# Tuning a minibinder against sigma-24

The target is RNA polymerase subunit sigma-24 from Planctomycetia, or possibly one domain of it. Sigma factors direct bacterial RNA polymerase to promoters.

Target sequence: MGVFVGLMTDQELLAKIRDGDSAAVAELYERYAPMVARYLSARMRRDVHACEDVLSETFLGAIKALNSGATPRNLAGWLTLISRNKLVDWQRIRQRRGESSISLETEARHASSELVADVLDALPDTERVVLEWKYLDRCTVGEIAARLGRTEKAVEGLLYRARNAFRTHYETVSDC

Starting binder: SNEEYNRLFERLEEIDESGAPYEEVARKGAEVRREIEASDLSEEDRSRLYHQLMIVLIMADASQ

The two are predicted to dock like this:
């Protein structure tokens, strides 16, 4: 029941990949492909075929970069950044074919805002909600405390943890 | 319009890149928020700008 798949740290995993360990490559894919696929699917209007192609290109690019000396500190963020670069290439193809009605700059900025939404969705529900209330709805700590039936001190602690969790996930996704 | 959307987004990027203390980021963010609310942008584009504003505020608050 409590099987801990992937007990290796991300850094141990990367070291094995650099050593040519094909099982480590499979583990990287299993660990991160669901997250990358969700990111791509939301942005590619659920074009499953194109999403699978960009996903494959993402992991191929990642392996090449690791073998060329890349040392990402934050693997999920780095993989998402690579996928974003591949997505831009796909958007350029669509634009040249006349399949997109908006500019590449606008599409890239849409991708940036969708990344924020994806990071929020990765948080526990309570943490996501208090961040949305505080920063999106501009609720005061007192208003949040009233909504949760908690003290303001408890809400400040929750916000502190939620901000740090958000930052960790976001930097994970963005530090490539 | 796309031009107005991209202009407001760029202002948020500039605030993010400034490295300013949270209080300055929040003050400038409030100015951009008022412009978003006064704009004729679609609800979808406003939502995108609000998410960008949200990350700018969270990251500044988390760093300070």
């Amino acid at each position: 029941m409590g099987v801990f798949v992937g007990l290796m740290t991300d850094q141990e995993l990367l070291a094995k990949i650099r050593d040519g360990d094909s099982a480590a490559v499979a583990e990287l894919y299993e660990r991160y492909a669901p997250m990358v696929a969700r990111y791509l699917s939301a942005r590619m209007r659920r074009d499953v075929h194109a999403c699978e192609d960009v996903l494959s290109e993402t992991f191929l690019g990642a392996i090449k970069a690791l073998n060329s000396g890349a040392t990402p500190r934050n693997l999920a963020g780095w993989l998402t950044l690579i996928s974003r670069n591949k997505l831009v290439d796909w958007q350029r193809i669509r634009q040249r074919r006349g399949e997109s009605s908006i500019s590449l700059e606008t599409e890239a900025r849409h991708a940036s805002s969708e990344l924020v939404a994806d990071v929020l969705d990765a948080l526990p529900d309570t943490e996501r909600v208090v961040l949305e209330w505080k920063y999106l709805d501009r609720c005061t700590v007192g208003e949040i405390a009233a909504r949760l039936g908690r003290t303001e001190k408890a809400v400040e602690g929750l916000l502190y943890r939620a901000r740090n969790a958000f930052r960790t996930h976001y930097e994970t996704v963005s530090d490539c | 319009s796309n031009e107005e959307y991209n202009r407001l987004f760029e202002r948020l990027e500039e605030i993010d890149e400034s490295g300013a203390p949270y209080e300055e980021v929040a003050r400038k963010g409030a100015e951009v928020r008022r412009e978003i609310e006064a704009s004729d942008l679609s609800e979808e584009d406003r939502s995108r700008l609000y998410h960008q504003l949200m990350i700018v505020l969270i990251m500044a608050d988390a760093s300070q």

The site is almost entirely helical. Target residues T106, R109 and H110 form a polar edge, while V116, L120, L131, Y135 and F166 make a hydrophobic surface bordered by R163 and R167. The binder, with 64 residues in three helices, lays helix 3 along that surface and brings helix 1 to the edge.

Each trial is compared with the baseline, the best design so far. All structures and binding effects here come from computation, not measurement.

## 1. I58A/D61E

As long as I58A/D61E is included, the binder is predicted to underperform the baseline. On binder helix 3, I58 nestles among the target's L131, Y135, R163 and F166, whereas alanine reaches only Y135. Binder E61 keeps aspartate's hydrogen bond to Y135 and salt bridge to R163, and adds a bridge to target K134. The lost hydrophobic packing is the likelier cost, though the pair is not separated.

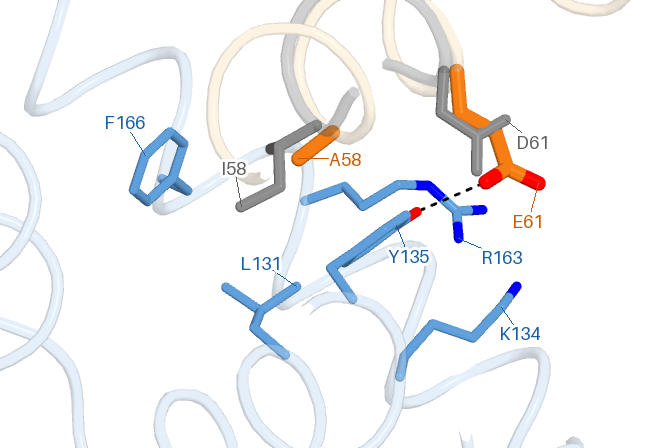
I58A/D61E beside target L131, K134, Y135, R163 and F166, with old side chains gray, new ones orange and target residues blue. In every panel, a dashed line is a polar contact in that particular model; the text goes by what most predictions agree on, which may be fewer bonds.

## 2. D61V

Upon D61V, the complex is predicted to form far less readily, and the binder has no reliable placement. Valine can supply neither the hydrogen bond to target Y135 nor the charge that pairs with R163. Since glutamate preserved both, this position appears to need a polar, probably acidic, side chain.

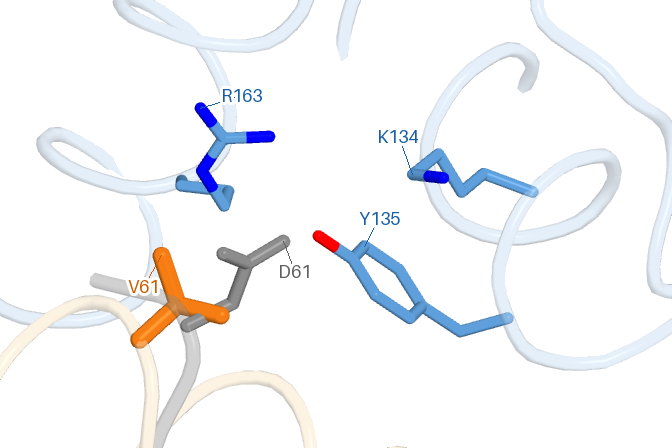
D61V laid onto the baseline's pose, near target K134, Y135 and R163.

## 3. Y5H

All told, the Y5H variant is expected to bind about as well as the baseline. Y5, on binder helix 1, rests against target R109 and H110. The smaller histidine only grazes H110, and binder N6 loses its hydrogen bond to R109. Some loosening at this edge seems affordable, but without a gain, tyrosine stays.

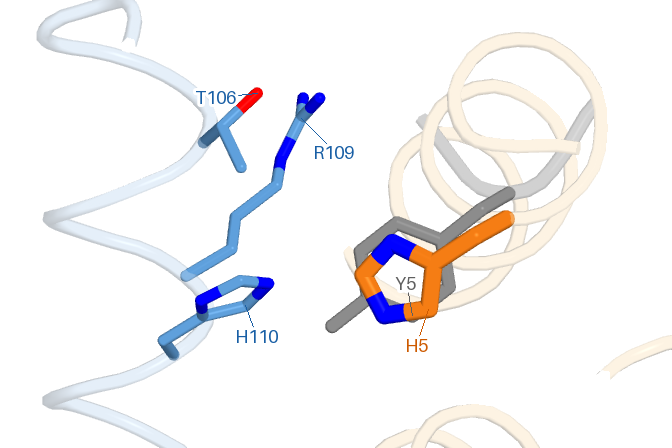
Y5H with target T106, R109 and H110.

## 4. R33V

With R33V in place, predicted engagement of the target is about the same. R33, on binder helix 2, hydrogen-bonds to the backbone of target L136 but also lies against the like-charged R138. Valine merely brushes R138. Losing a bond and relieving a repulsion may roughly cancel, and the baseline keeps arginine.

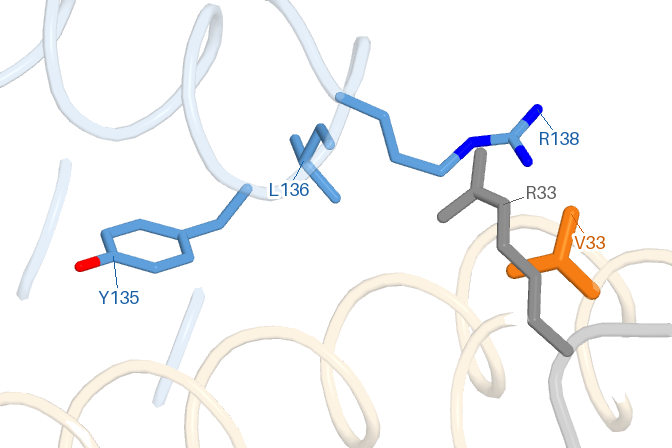
R33V next to target Y135, L136 and R138.

## 5. E13L/L57M

A binder that includes E13L/L57M is predicted to fall far short of the baseline. Leucine removes the salt bridge from binder E13, on helix 1, to target R109, while methionine on helix 3 still touches target Y135. The pose shifts: binder N6 loses its hydrogen bonds to T106 and R109, and binder D45 pairs with R109 instead. A loosened helix 1 is a plausible cause, but L57M may contribute.

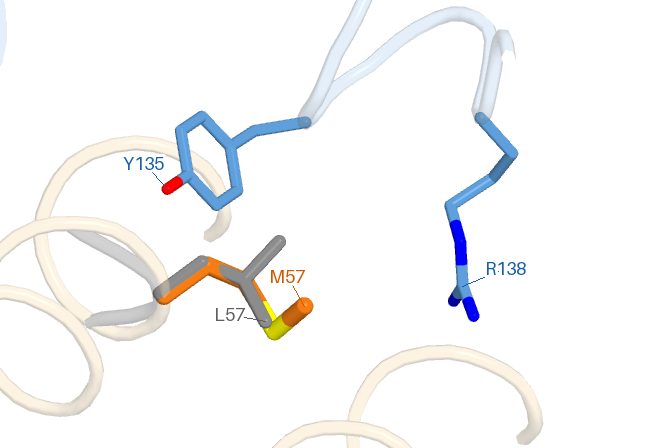
L57M near target Y135 and R138, with the old binder laid onto the new pose.

## 6. E13D/D61I

Upon E13D/D61I, modelled complex formation is far less favorable, and no dependable pose emerges. Aspartate keeps binder position 13 acidic but shortens its reach toward target R109. Isoleucine, like valine, strips position 61 of its polar bonds to target Y135 and R163. Given trial 2, that loss could be enough, leaving the effect of E13D unknown.

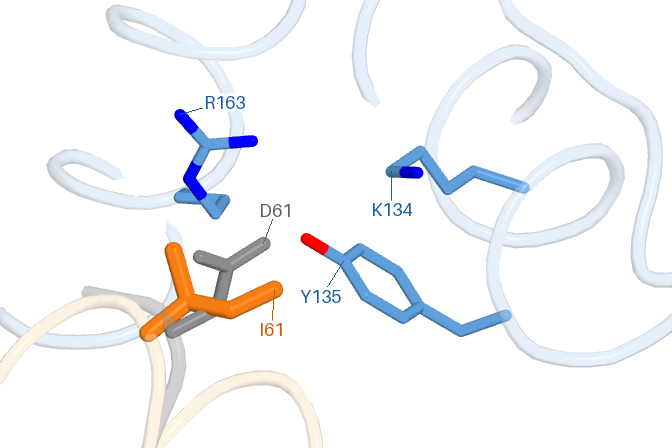
D61I overlaid on the baseline's pose, with target K134, Y135 and R163.

## 7. R48T/I58Y

Overall, the R48T/I58Y variant is predicted to bind far more weakly, with its position on the target left uncertain. In the baseline, R48 on binder helix 3 hydrogen-bonds to target H110 and leans on S113. Threonine is much shorter, while tyrosine brings a large ring and a hydroxyl into the space I58 fills beside target L131 and F166. Crowding is plausible, but either substitution could be responsible.

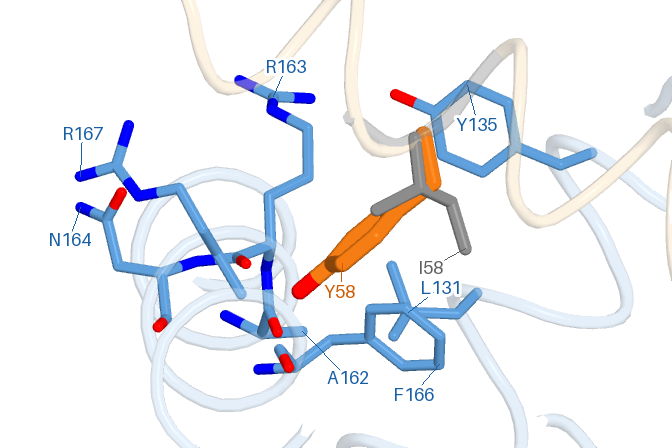
I58Y laid onto the baseline's pose, among target residues including L131, Y135, R163 and F166.

## 8. Y5R

With Y5R in place, the target is engaged less well in the prediction. Arginine finds no lasting contact where tyrosine met target R109 and H110. Binder N6 also loses its bonds to T106 and R109, and binder F9 parts from R109. Because histidine was tolerated, the trouble is probably a positive charge near R109, or the loss of a ring, more than the absence of tyrosine itself.

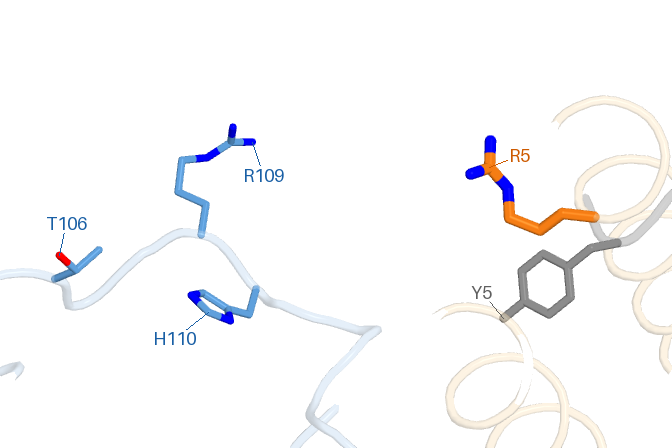
Y5R beside target T106, R109 and H110.

## 9. I58A/M59L

As long as it carries I58A/M59L, the binder is expected to trail the baseline by a wide margin. Alanine again retains only target Y135. Next door, binder M59 stretches across target F166, R167 and E171, whereas the branched leucine meets R167 and Y170. Both positions thus let go of F166, which may explain why this pair fares worse than the one in trial 1.

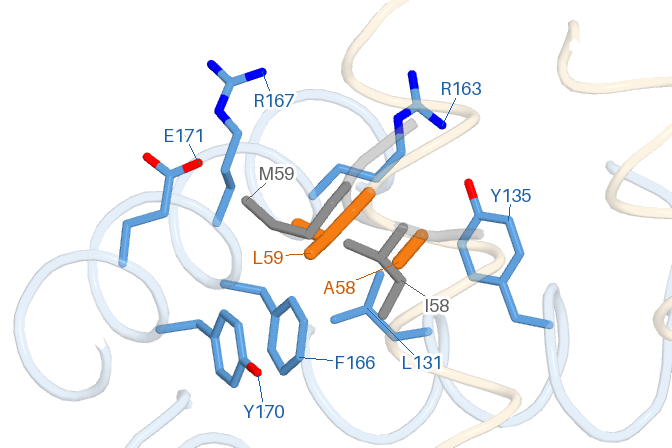
I58A/M59L with target L131, Y135, R163, F166, R167, Y170 and E171.

## 10. R33A/I58F

Upon R33A/I58F, the complex is computed to form much less readily, and its arrangement is unresolved. Alanine cannot make binder R33's hydrogen bond to the target backbone, but giving that up cost little with valine. Suspicion therefore falls on phenylalanine at binder position 58. Like tyrosine, it may be too bulky for the space between target L131, Y135 and F166, although neither ring is tested alone.

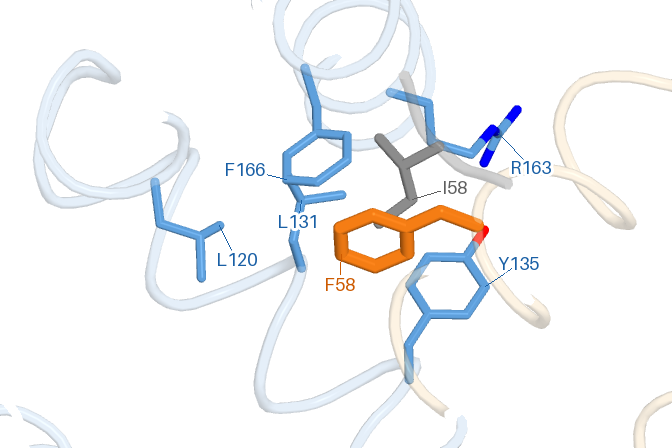
I58F with target L120, L131, Y135, R163 and F166.

## 11. F9E/L57Y

All told, the F9E/L57Y variant has weaker predicted binding. F9, on binder helix 1, lies against target R109. Glutamate might seem a natural partner for that arginine, yet it makes no stable contact, and binder N6 loses its hydrogen bonds too. Tyrosine at binder position 57 still meets target Y135. The contact losses point toward F9E without isolating it.

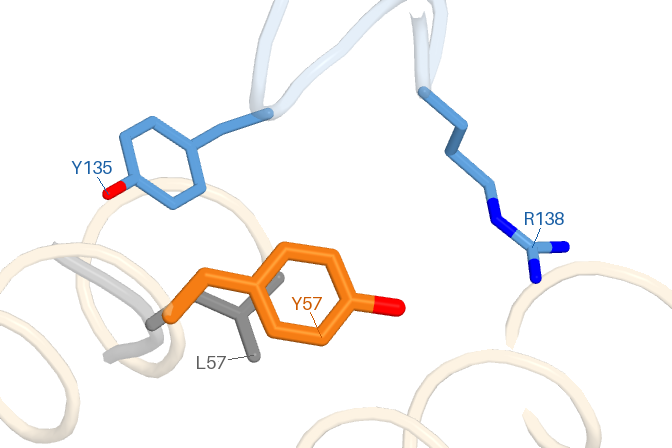
L57Y near target Y135 and R138.

## 12. M54K

With M54K in place, predicted engagement is far worse, and the binder cannot be placed with confidence. M54, on binder helix 3, sits among target L120, L131, E132 and Y135. Lysine is similarly long and could in principle pair with E132, but burying its charge among the leucines probably costs much more than that would return.

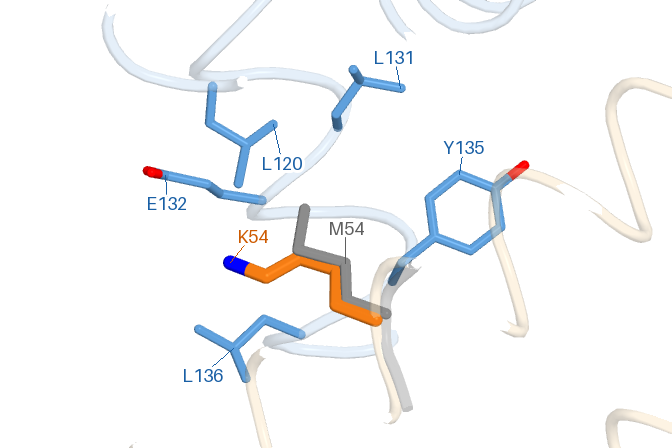
M54K set onto the baseline's pose, amid target L120, L131, E132, Y135 and L136.

## 13. H51L

As long as H51L is included, the binder is predicted to outbind the baseline. Histidine and leucine at this helix 3 position both touch target S113 and V116, so a change of partners does not explain the gain. Leucine likely suits the nonpolar V116 better, and it also favors a helical backbone. The H51L design becomes the baseline.

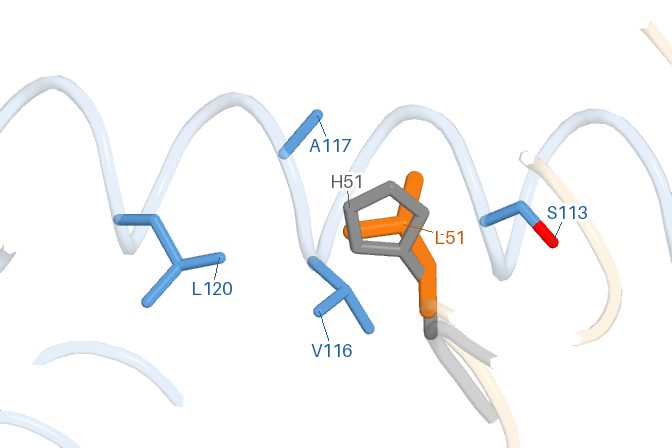
H51L beside target S113, V116, A117 and L120.

## 14. R48A/L51W

Upon R48A/L51W, the modelled complex forms less readily than with the new baseline. Tryptophan keeps leucine's partners and extends to target L120, but alanine gives up binder R48's hydrogen bonds to target H110 and S113. On helix 1, binder N6 loses its bonds to T106 and R109. The large ring may be nudging the binder aside, or alanine may offer too little support.

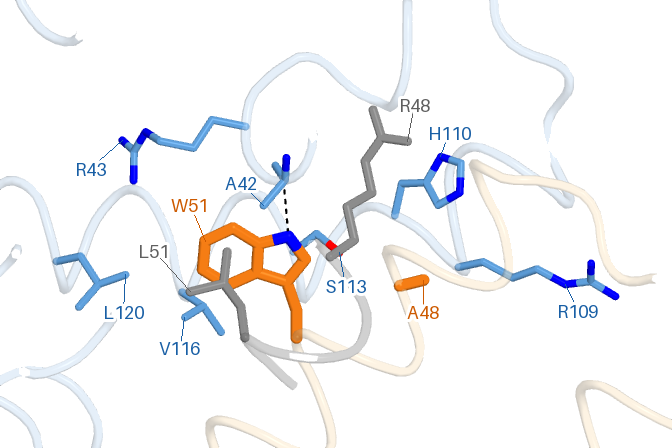
R48A/L51W with target residues including R109, H110, S113, V116 and L120.

## 15. L57R

On balance, the L57R variant is expected to bind more weakly. Arginine still lies against target Y135, but binder Y22 loses touch with that ring, and binder D61 loses its salt bridge to target R163. A positive charge one helical turn from D61 may compete for the acid or disturb the packing around Y135.

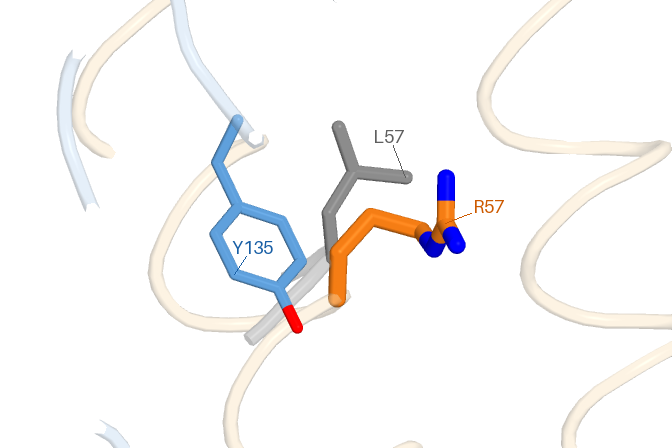
L57R against target Y135.

## 16. I55R/S63A

With I55R/S63A in place, the target is predicted to be engaged far better. On binder helix 3, arginine keeps isoleucine's contacts with target V116, F166 and Y170. Its long stem may cover them while its charged tip stays exposed or interacts with the aromatic rings. Binder A63 lightly touches target R167, where serine had no lasting partner.

Elsewhere, binder Q52 gains a hydrogen bond to the backbone of target S112, and binder E10 forms a salt bridge with R109, despite approaching the like-charged E105. Neither substitution can be credited alone, and both are carried into the baseline.

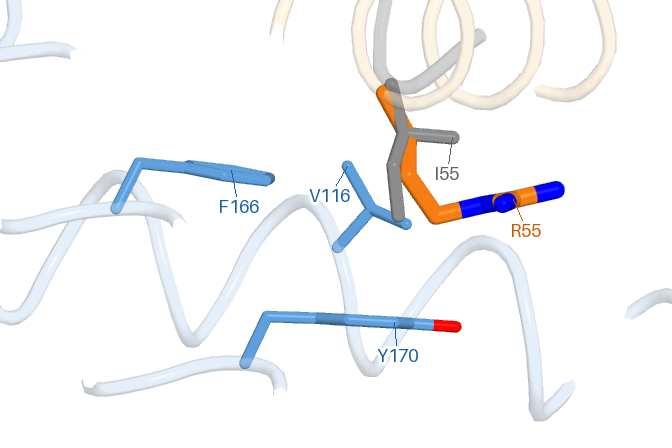
I55R with target V116, F166 and Y170.

## 17. E37K

With E37K included, the binder is predicted to track the baseline closely. Neither glutamate nor lysine at this helix 2 position holds a contact with the target, which probably explains why reversing the charge matters so little. E37 stays.

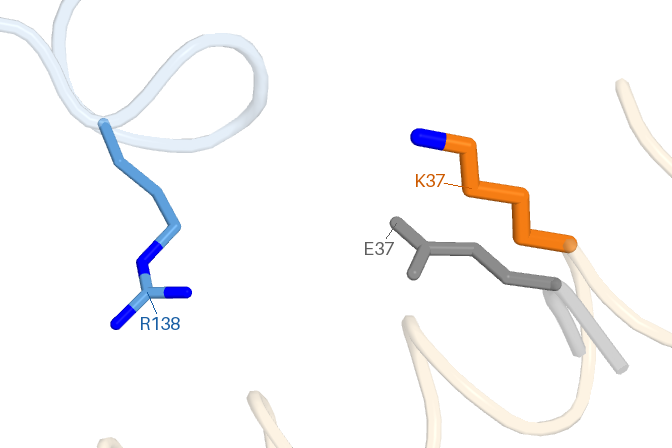
E37K shown with target R138.

## 18. R48N

Upon R48N, the complex is predicted to form about as readily. Asparagine gives up target H110 but keeps the contact with S113, including a backbone hydrogen bond. The link to H110 thus looks dispensable, hinting that the partner substitutions mattered in trials 7 and 14, although threonine and alanine need not behave like asparagine. R48 is retained.

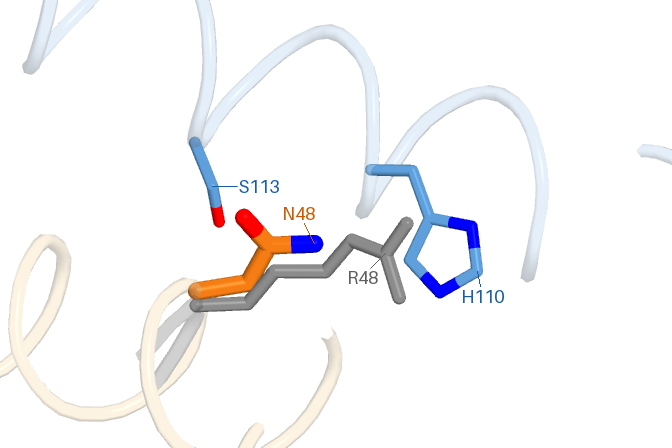
R48N beside target H110 and S113.

## What this target wants

The best design is the one from trial 16. It carries H51L/I55R/S63A and is predicted to bind far better than the start, with a confidently modelled interface.

Final binder: SNEEYNRLFERLEEIDESGAPYEEVARKGAEVRREIEASDLSEEDRSRLYLQLMRVLIMADAAQ

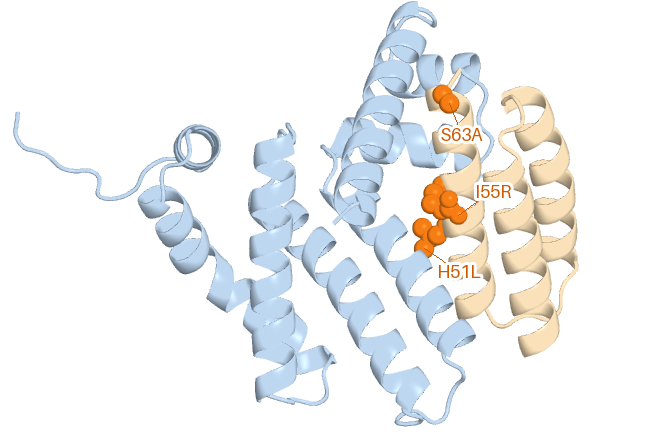
The whole final complex, with the target pale blue, the binder pale orange and side chains that differ from the start as orange spheres.

The predictions favor an interface carried by binder helix 3. They prefer leucine at 51 against target V116, methionine at 54 among L120 and L131, and leucine at 57 beside Y135. Isoleucine at 58 and methionine at 59 are worth keeping against F166, though both were changed only in pairs. Position 61 appears to need an acid for target Y135 and R163. Arginine at 55, over F166 and Y170, is favored together with alanine at 63.

On binder helix 1, the predictions lean toward rings at 5 and 9 and an acid within reach of target R109, supplied by E13 at the start and E10 at the end. Binder positions 33, 37 and 48 each tolerate at least one quite different side chain.

The changes to avoid, by these predictions, are a positive charge at binder positions 5, 54 or 57, a branched hydrophobic residue at 61, and probably both alanine and aromatic rings at 58.